A protein surface rich in carboxylates poses a chemical problem: its charged groups are comfortable in water, and a binder that covers them must replace that water with suitable partners while also fitting the nonpolar groups nearby. The site considered here, on a DUF7716 domain-containing protein from Pseudomonadota, was of this kind, with aspartates and glutamates around a strand of leucines and tyrosines. The binder was a nanobody. All structures and effects on binding described below were computed, not measured.

The target sequence was: MQIVKKEKIKLSDFIVFVKNNIKIVKEDFCLYCENSDEPLSQDTWCYVDEYPTGDDNGNDVFSDFVVNNDLELLYYGEQFTDVINNVLMQEDEPDIYIIIEALNYYMENDDFLDFDK

The starting nanobody was: DVQLVESGGGLVQAGGSLRLSCAASGFKFKMYAMYWGRQAPGKGREWVSGISRKGKKTAYASSVKGRFTISRDNAKNTLYLQMNNLKPEDTALYYCAKDLRVLRPLPDGLDGLYWGQGTQVTVSS

Structure prediction before any mutation:
Amino acid sequence: MQIVKKEKIKLSDFIVFVKNNIKIVKEDFCLYCENSDEPLSQDTWCYVDEYPTGDDNGNDVFSDFVVNNDLELLYYGEQFTDVINNVLMQEDEPDIYIIIEALNYYMENDDFLDFDK
Amino acid sequence: DVQLVESGGGLVQAGGSLRLSCAASGFKFKMYAMYWGRQAPGKGREWVSGISRKGKKTAYASSVKGRFTISRDNAKNTLYLQMNNLKPEDTALYYCAKDLRVLRPLPDGLDGLYWGQGTQVTVSS
């Protein structure tokens, strides 16, 4: 399943979409936002676009969509799906709030939220 | 263009303190993990400290842990290294570095970094 790129979408809607299709979604997208200083919430607007490319020095080169909208990278698609899969391994029916908490935790810690710790 | 300009180096007696600054421009500073490295005379470059893009996670080389403190001010696009209890073996050219990629784990090595010009720290006995 190919994720549509160059899209503005509410985070809660995107999480539900990816979670419901977790076994078949392609991870070739990134999640972006307007201000990475703010913690994610269910009302957060985010943007879906392609992975950055590299220049000759190894620096990330972002798409025109990302640059023109002054967006900031939150997650590689693989990281986003890994967080959701990690939550699903710990709880069968996670609500949206625990998934968002796990995403925020991953952003701050480069690690997965463990519900028992 | 990415620019990293270090300052605050100088001559200090052993046991003294210095605070290094790194003024960053040409990129979204708050999006990147930042690092300090150093190069002593006749030696290769050594990783010293790193800080995550939001400043919540820090790491230190064992030789400086407890004496050096890395910090950042994302509003001022500035990275800091507070160096206390300086020793002659801390004598080196100190470099600020930016991660080339936004989303990497905080490394404890030198690979994949963009380096500044450096500021000299000399610790006399």
């Amino acid at each position: 399943m190919q994720i549509v790129k160059k899209e503005k979408i509410k985070l809660s809607d995107f999480i539900v979409f990816v979670k419901n299709n977790i076994k078949i979604v392609k991870e070739d997208f990134c999640l972006y936002c307007e201000n990475s200083d703010e913690p994610l919430s269910q009302d957060t607007w985010c943007y879906v676009d392609e992975y950055p490319t590299g220049d000759d020095n190894g620096n990330d080169v972002f798409s025109d969509f990302v640059v023109n909208n002054d967006l900031e990278l939150l997650y590689y698609g693989e990281q986003f799906t890994d967080v959701i899969n990690n939550v699903l391994m710990q709880e069968d029916e996670p609500d949206i709030y625990i998934i968002i908490e796990a995403l925020n935790y991953y952003m701050e810690n480069d690690d997965f939220l463990d519900f028992d710790k | 263009d990415v620019q990293l300009v270090e300052s605050g180096g100088g001559l200090v007696q052993a046991g003294g303190s210095l605070r290094l600054s790194c003024a960053a421009s040409g990129f979204k500073f708050k999006m990147y993990a930042m690092y300090w490295g150093r190069q002593a005379p006749g030696k290769g470059r050594e990783w010293v400290s790193g800080i995550s893009r939001k400043g919540k996670k820090t790491a230190y080389a064992s030789s400086v842990k407890g004496r050096f403190t890395i910090s950042r001010d994302n509003a001022k696009n500035t990275l800091y290294l507070q160096m206390n209890n300086l020793k002659p073996e801390d004598t080196a050219l100190y470099y600020c570095a930016k991660d080339l990629r936004v989303l990497r784990p905080l490394p404890d090595g030198l690979d994949g970094l963009y380096w500044g010009q450096g500021t000299q720290v000399t610790v006399s006995s």

Residues are numbered sequentially along each chain, not by an antibody scheme. In the binder's first binding loop, CDR1, Lys28 and Lys30 formed salt bridges with target carboxylates, and Met31 lay against the target's Glu72 and Leu73. CDR2 supplied further basic side chains, while Leu103 of CDR3 rested on the target's strand from Leu73 to Tyr76. Each trial modified the current lead, the best design up to that point.

The first trial altered the binder through L100Y and L103Y, and its predicted affinity fell. In CDR3, Leu100 had touched the target's Gly58, and Leu103 had covered the nonpolar strand and the target's Gln79. The variant could not be placed reliably, so its contacts were unknown. Larger, more polar rings may have fitted poorly, but neither change was tested alone.

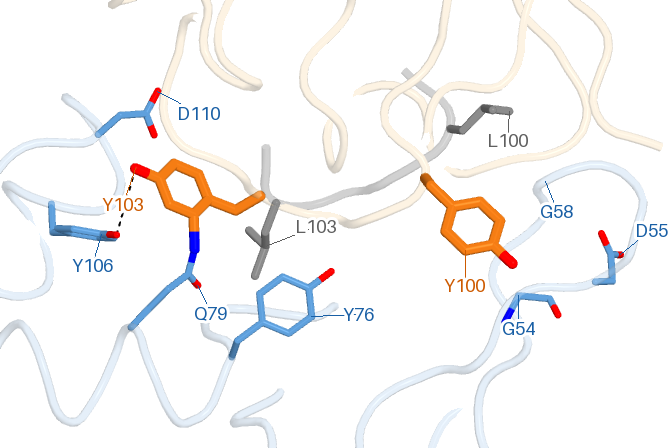
L100Y and L103Y, with old side chains in gray, new ones in orange and target residues, including Gly58, Tyr76 and Gln79, in blue. Throughout, dashed lines are the polar contacts of just the one model drawn; the description keeps to bonds found in a majority of the models.

The second trial examined K30Y, and the prediction was much weaker binding. The binder's Lys30 had formed salt bridges with the target's Asp37 and Glu72 and a hydrogen bond with its Asn35. No dependable complex emerged with tyrosine. A neutral ring cannot balance neighboring carboxylates as an ammonium group does, which probably accounted for much of the loss.

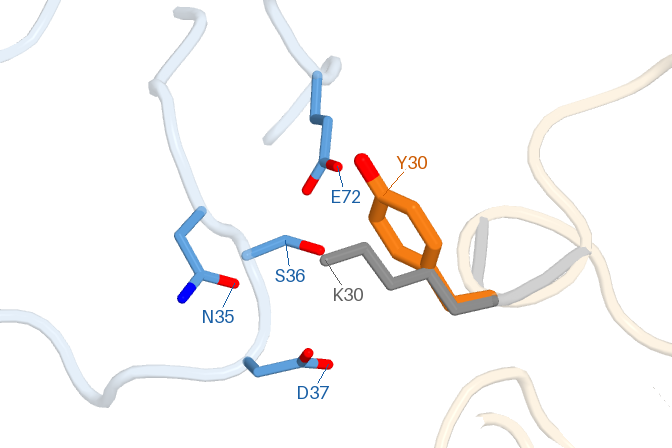
K30Y, overlaid on the earlier pose, beside the target's Asn35, Asp37 and Glu72.

When the binder took on L100I in the third trial, the result was essentially no change in predicted binding. Isoleucine kept the contact with the target's Gly58 and added its Asn59. Elsewhere, new packing appeared against the target's Asn57, Phe62 and Tyr76, but the binder's Arg101 lost its salt bridge to the target's Asp60. These effects may have cancelled, and the change was not kept.

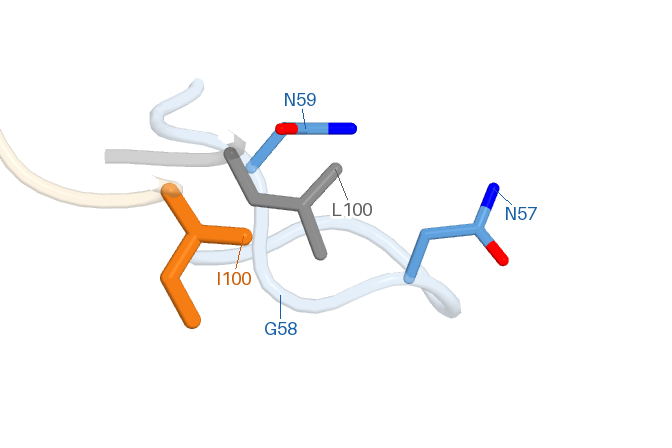
L100I beside the target's Asn57, Gly58 and Asn59.

Through K30Y and L103I, the fourth trial sharply lowered the computed affinity. The charge pairing of the binder's Lys30 was again removed, and the leucine on the target's nonpolar strand was reshaped; the resulting arrangement was uncertain. Since K30Y alone had produced a large loss, the trial revealed little about isoleucine at position 103.

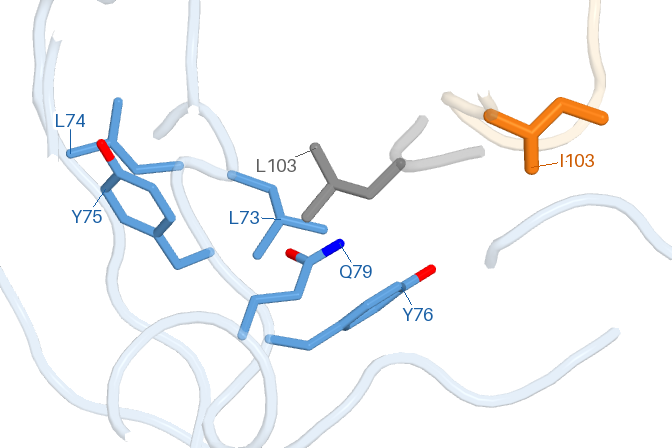
L103I, overlaid on the earlier pose, with the target's Leu73 to Tyr76 and Gln79.

The fifth trial tested R53A with V102Y, and binding was predicted to be greatly reduced. Arg53 in CDR2 had hydrogen-bonded to the backbone of the target's Leu73. Val102 in CDR3 had leaned on that same leucine while its backbone bonded to the target's Asp60. No trustworthy model of the variant was obtained, so a lost hydrogen bond and crowding by tyrosine both remained possible causes.

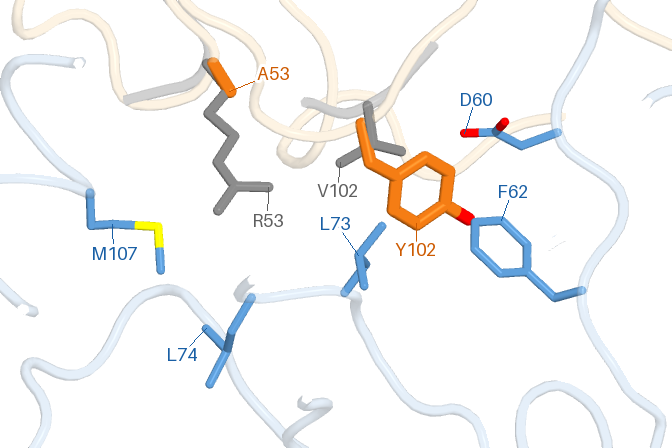
R53A and V102Y, overlaid on the earlier pose, near the target's Asp60, Phe62, Leu73 and Met107.

Giving the binder M31Q and L100G in the sixth trial brought a predicted loss of binding. Its Met31 had rested against the target's Glu72 and Leu73, and its Leu100 against the target's Gly58. The new contacts could not be established, but both changes removed nonpolar surface, and glycine may also have loosened CDR3.

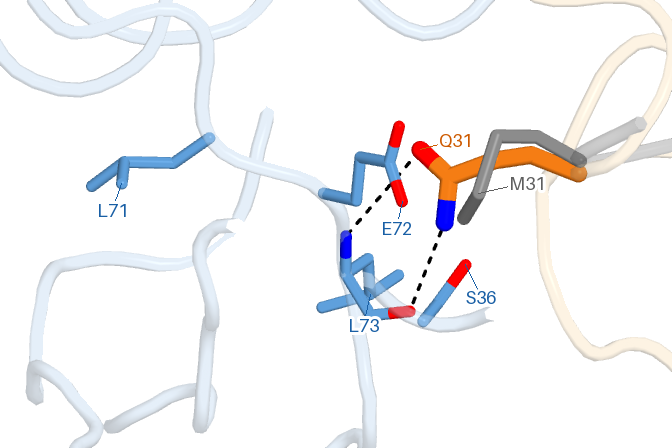
M31Q among the target's Ser36, Leu71, Glu72 and Leu73.

The seventh trial modified the binder through R53Y alone, and its modelled affinity fell. Tyrosine gave no well-defined complex. In this background, a rigid, neutral ring presumably could not replace the flexible, positive arginine and its hydrogen bond to the backbone of the target's Leu73.

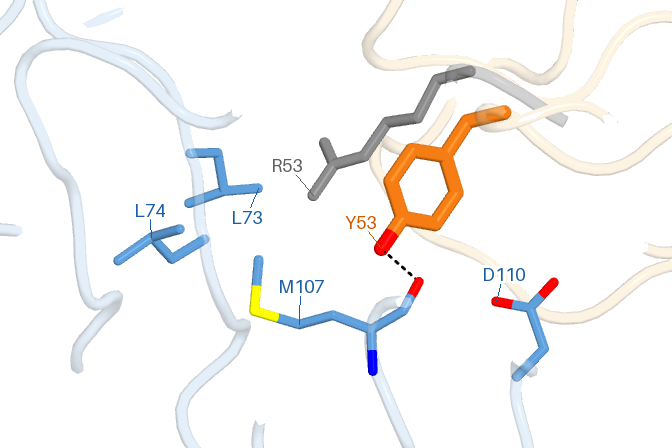
R53Y near the target's Leu73, Leu74, Met107 and Asp110.

The eighth trial examined P105R, and the prediction was stronger binding. Pro105 in CDR3 had only grazed the target's Asp110, whereas arginine lay against it and made a backbone hydrogen bond to it. Unlike proline, arginine has a backbone NH to donate, and its charge suits an acidic neighbor, so either feature may have helped.

The interface also shifted elsewhere. The binder's Tyr32 gained a hydrogen bond to the target's Asp60, and binder residues Val2 and Met31 met target residues Asn59 and Phe62, respectively. The binder's Arg53 and Lys54 lost their bonds to the target backbone, and its Arg101 lost the salt bridge. The P105R variant replaced the starting design as the current lead.

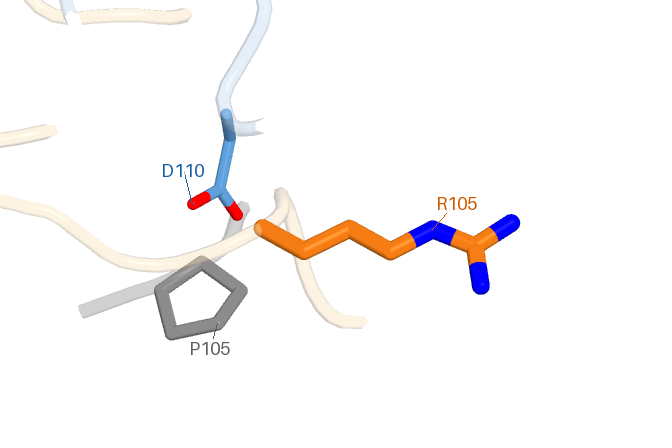
P105R beside the target's Asp110.

When this lead took on Y32A and L100D in the ninth trial, the result was a large loss of predicted binding. The binder's Tyr32 had bonded to the target's Asp60, and its Leu100 had covered the target's Gly58 and Asn59. The variant had no reliable placement. Alanine removed a hydrogen-bond donor and aspartate added negative charge near an acidic stretch, and either could have been costly.

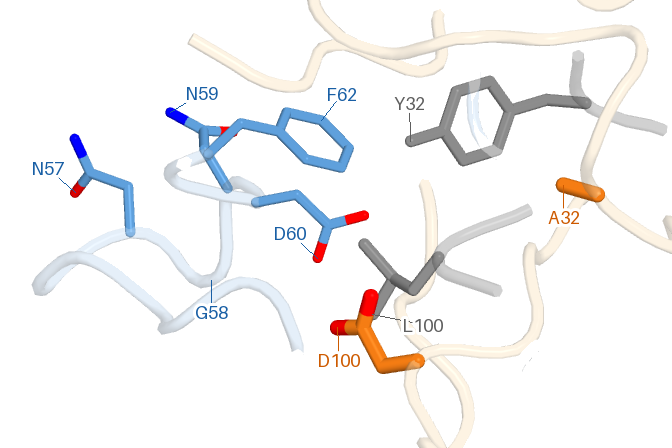
Y32A and L100D with the target's Asn57 to Asp60 and Phe62.

The tenth trial introduced Y32R and Y114D, and the computed affinity dropped steeply. Besides the binder tyrosine bonded to the target's Asp60, this removed the CDR3 ring lying against the target's Asn57 and Asn59. Arginine might have seemed a natural partner for aspartate, but no convincing complex was found. Any benefit from it could have been masked by the loss of the rings or by the added carboxylate.

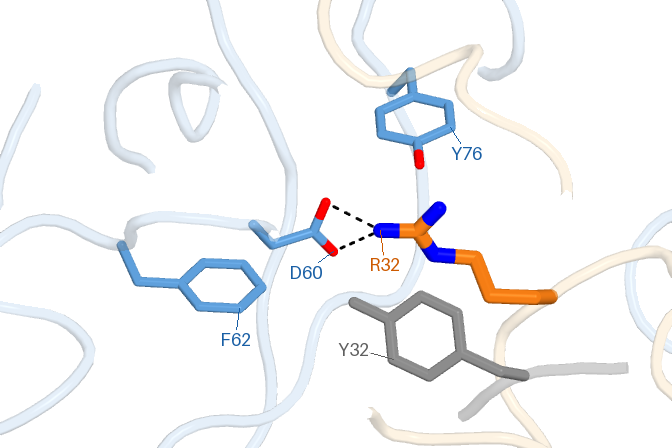
Y32R near the target's Asp60, Phe62 and Tyr76.

The eleventh trial tested K98S with Y114Q, and the prediction was far weaker binding. At the base of CDR3, Lys98 had hydrogen-bonded to the target's Asn59, which the binder's Tyr114 also touched. Serine is much shorter than lysine and glutamine lacks a broad aromatic face, so both contacts may have suffered, although the model was too uncertain to show this.

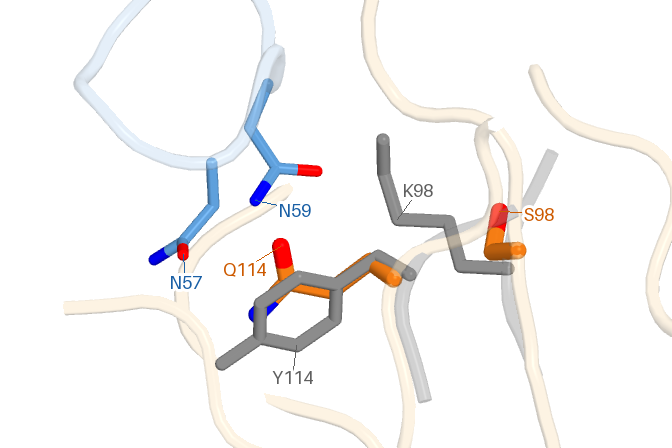
K98S and Y114Q, overlaid on the earlier pose, beside the target's Asn57 and Asn59.

Giving the binder L100V and V102A in the twelfth trial brought an improvement in predicted binding. Its Val100 still touched the target's Gly58 and Asn59 and now made a backbone-to-backbone hydrogen bond with the target's Asp60. Ala102 gave up valine's packing against the target's Leu73 and Tyr76, but its backbone kept the bond to Tyr76 and added one to Asp60.

The binder's Leu103 also settled onto the target's Leu73 and Leu74, although some contacts disappeared, including the hydrogen bonds from binder Lys30 to target Asn35 and from the backbone of binder Arg105 to target Asp110. Smaller side chains may have let the CDR3 main chain sit closer. Their separate contributions were unknown, and both passed into the current lead.

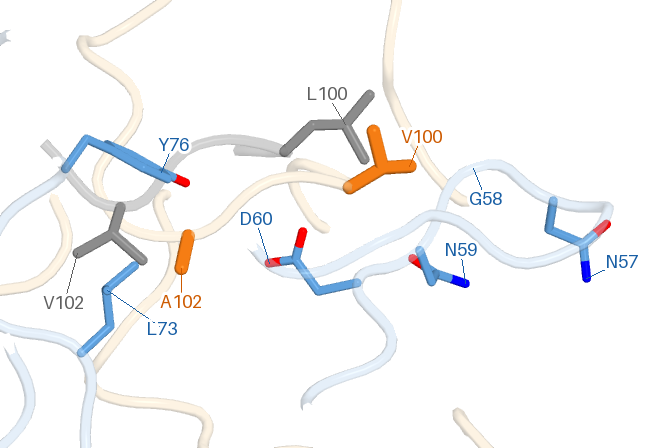
L100V and V102A with the target's Gly58, Asn59, Asp60, Leu73 and Tyr76.

The thirteenth trial altered the binder through K30S, and its expected affinity fell. Lysine had paired with the target's Asp37 and Glu72, which serine scarcely reached. The binder's Lys54 also traded its salt bridge with the target's Glu108 for a bond to the backbone of the target's Ser36. A small and a large neutral residue had now both fared worse at position 30, suggesting that lysine's charge and reach mattered.

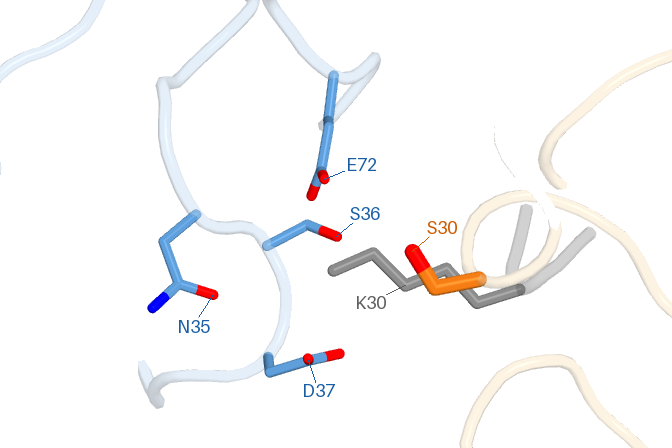
K30S beside the target's Asn35, Ser36, Asp37 and Glu72.

The fourteenth trial examined K28E with R105Y, and binding was predicted to weaken. The binder's Lys28 had formed salt bridges with the target's Asp70 and Glu72; glutamate instead set a like charge near Glu72, and the binder's Met31 lost some packing. Tyr105 kept contact with the target's Asp110 and gained packing and a hydrogen bond with the target's Tyr106. The charge reversal was thus the likelier cause, though it was not isolated.

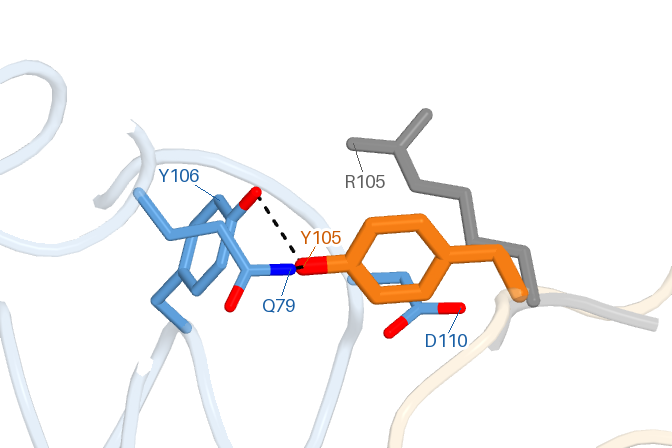
R105Y near the target's Gln79, Tyr106 and Asp110.

When the binder took on K98A in the fifteenth trial, the result was a severe loss of modelled binding. Alanine could not supply lysine's hydrogen bond to the target's Asn59, and no stable placement was predicted. This single change showed that the eleventh trial's loss need not have depended on Y114Q. The lysine may also have supported the shape of CDR3 or offset the target's negative charge.

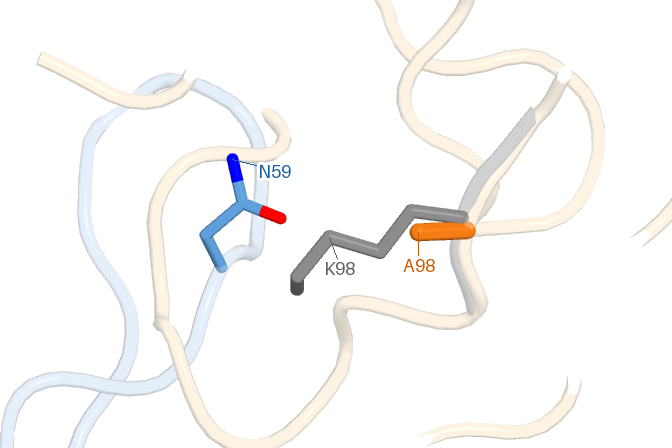
K98A, overlaid on the earlier pose, beside the target's Asn59.

The sixteenth trial modified CDR2 through S52N and R53Y, and the predicted affinity rose. Ser52 had lacked a steady partner, whereas the longer asparagine hydrogen-bonded to the backbone of the target's Glu108. Arg53 by then only brushed the target's Met107, against which tyrosine packed. The binder's Lys54 gained contacts with the target's Met107 and Ser36 backbone but lost its salt bridge to Glu108, and the binder's Lys57 lost its bond to the backbone of the target's Asn109.

R53Y alone had been unfavorable in the seventh trial, when arginine still had a hydrogen bond to lose. The altered background, the neighboring asparagine or both could explain the difference. Both changes were kept.

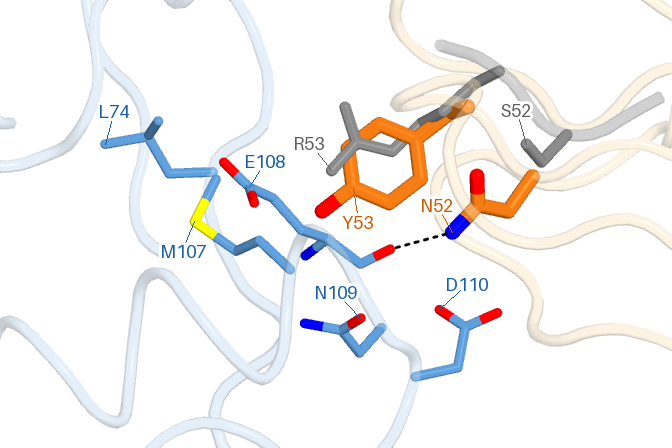
S52N and R53Y near the target's Leu74, Met107, Glu108 and Asn109.

The best design overall carried S52N, R53Y, L100V, V102A and P105R. Its interface was modelled with confidence, and it was predicted to bind far better than the starting nanobody.

Its sequence was: DVQLVESGGGLVQAGGSLRLSCAASGFKFKMYAMYWGRQAPGKGREWVSGINYKGKKTAYASSVKGRFTISRDNAKNTLYLQMNNLKPEDTALYYCAKDVRALRRLPDGLDGLYWGQGTQVTVSS

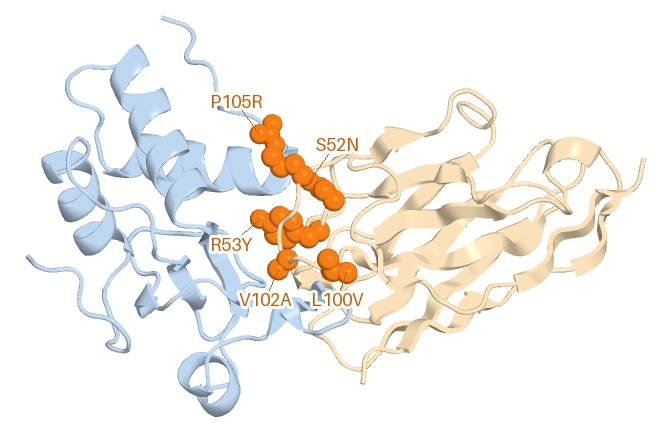
The whole final complex, with the target in pale blue, the binder in pale orange and the side chains that differ from the start as orange spheres.

The predictions favored a binder with long, positive side chains facing this acidic site: Lys30 between the target's Asp37 and Glu72, Lys98 at the target's Asn59, Arg105 at its Asp110 and, less directly tested, Lys28 at its Asp70 and Glu72. In CDR3 they favored compact Val100 and Ala102 together, with the backbone bonding to the target's Asp60 and Tyr76. In CDR2 they favored the pairing of a hydrogen-bonding Asn52 and an aromatic Tyr53 against the target's helix at Met107 and Glu108.

Nonpolar Met31 and Leu103 and aromatic Tyr32 and Tyr114 also appeared worth keeping in the binder, although each was changed only alongside another residue. The predictions argued against neutral replacements for its Lys30 or Lys98 and, on the weaker evidence of paired changes, against carboxylates at positions 28, 100 and 114 or bulky rings at 100, 102 and 103.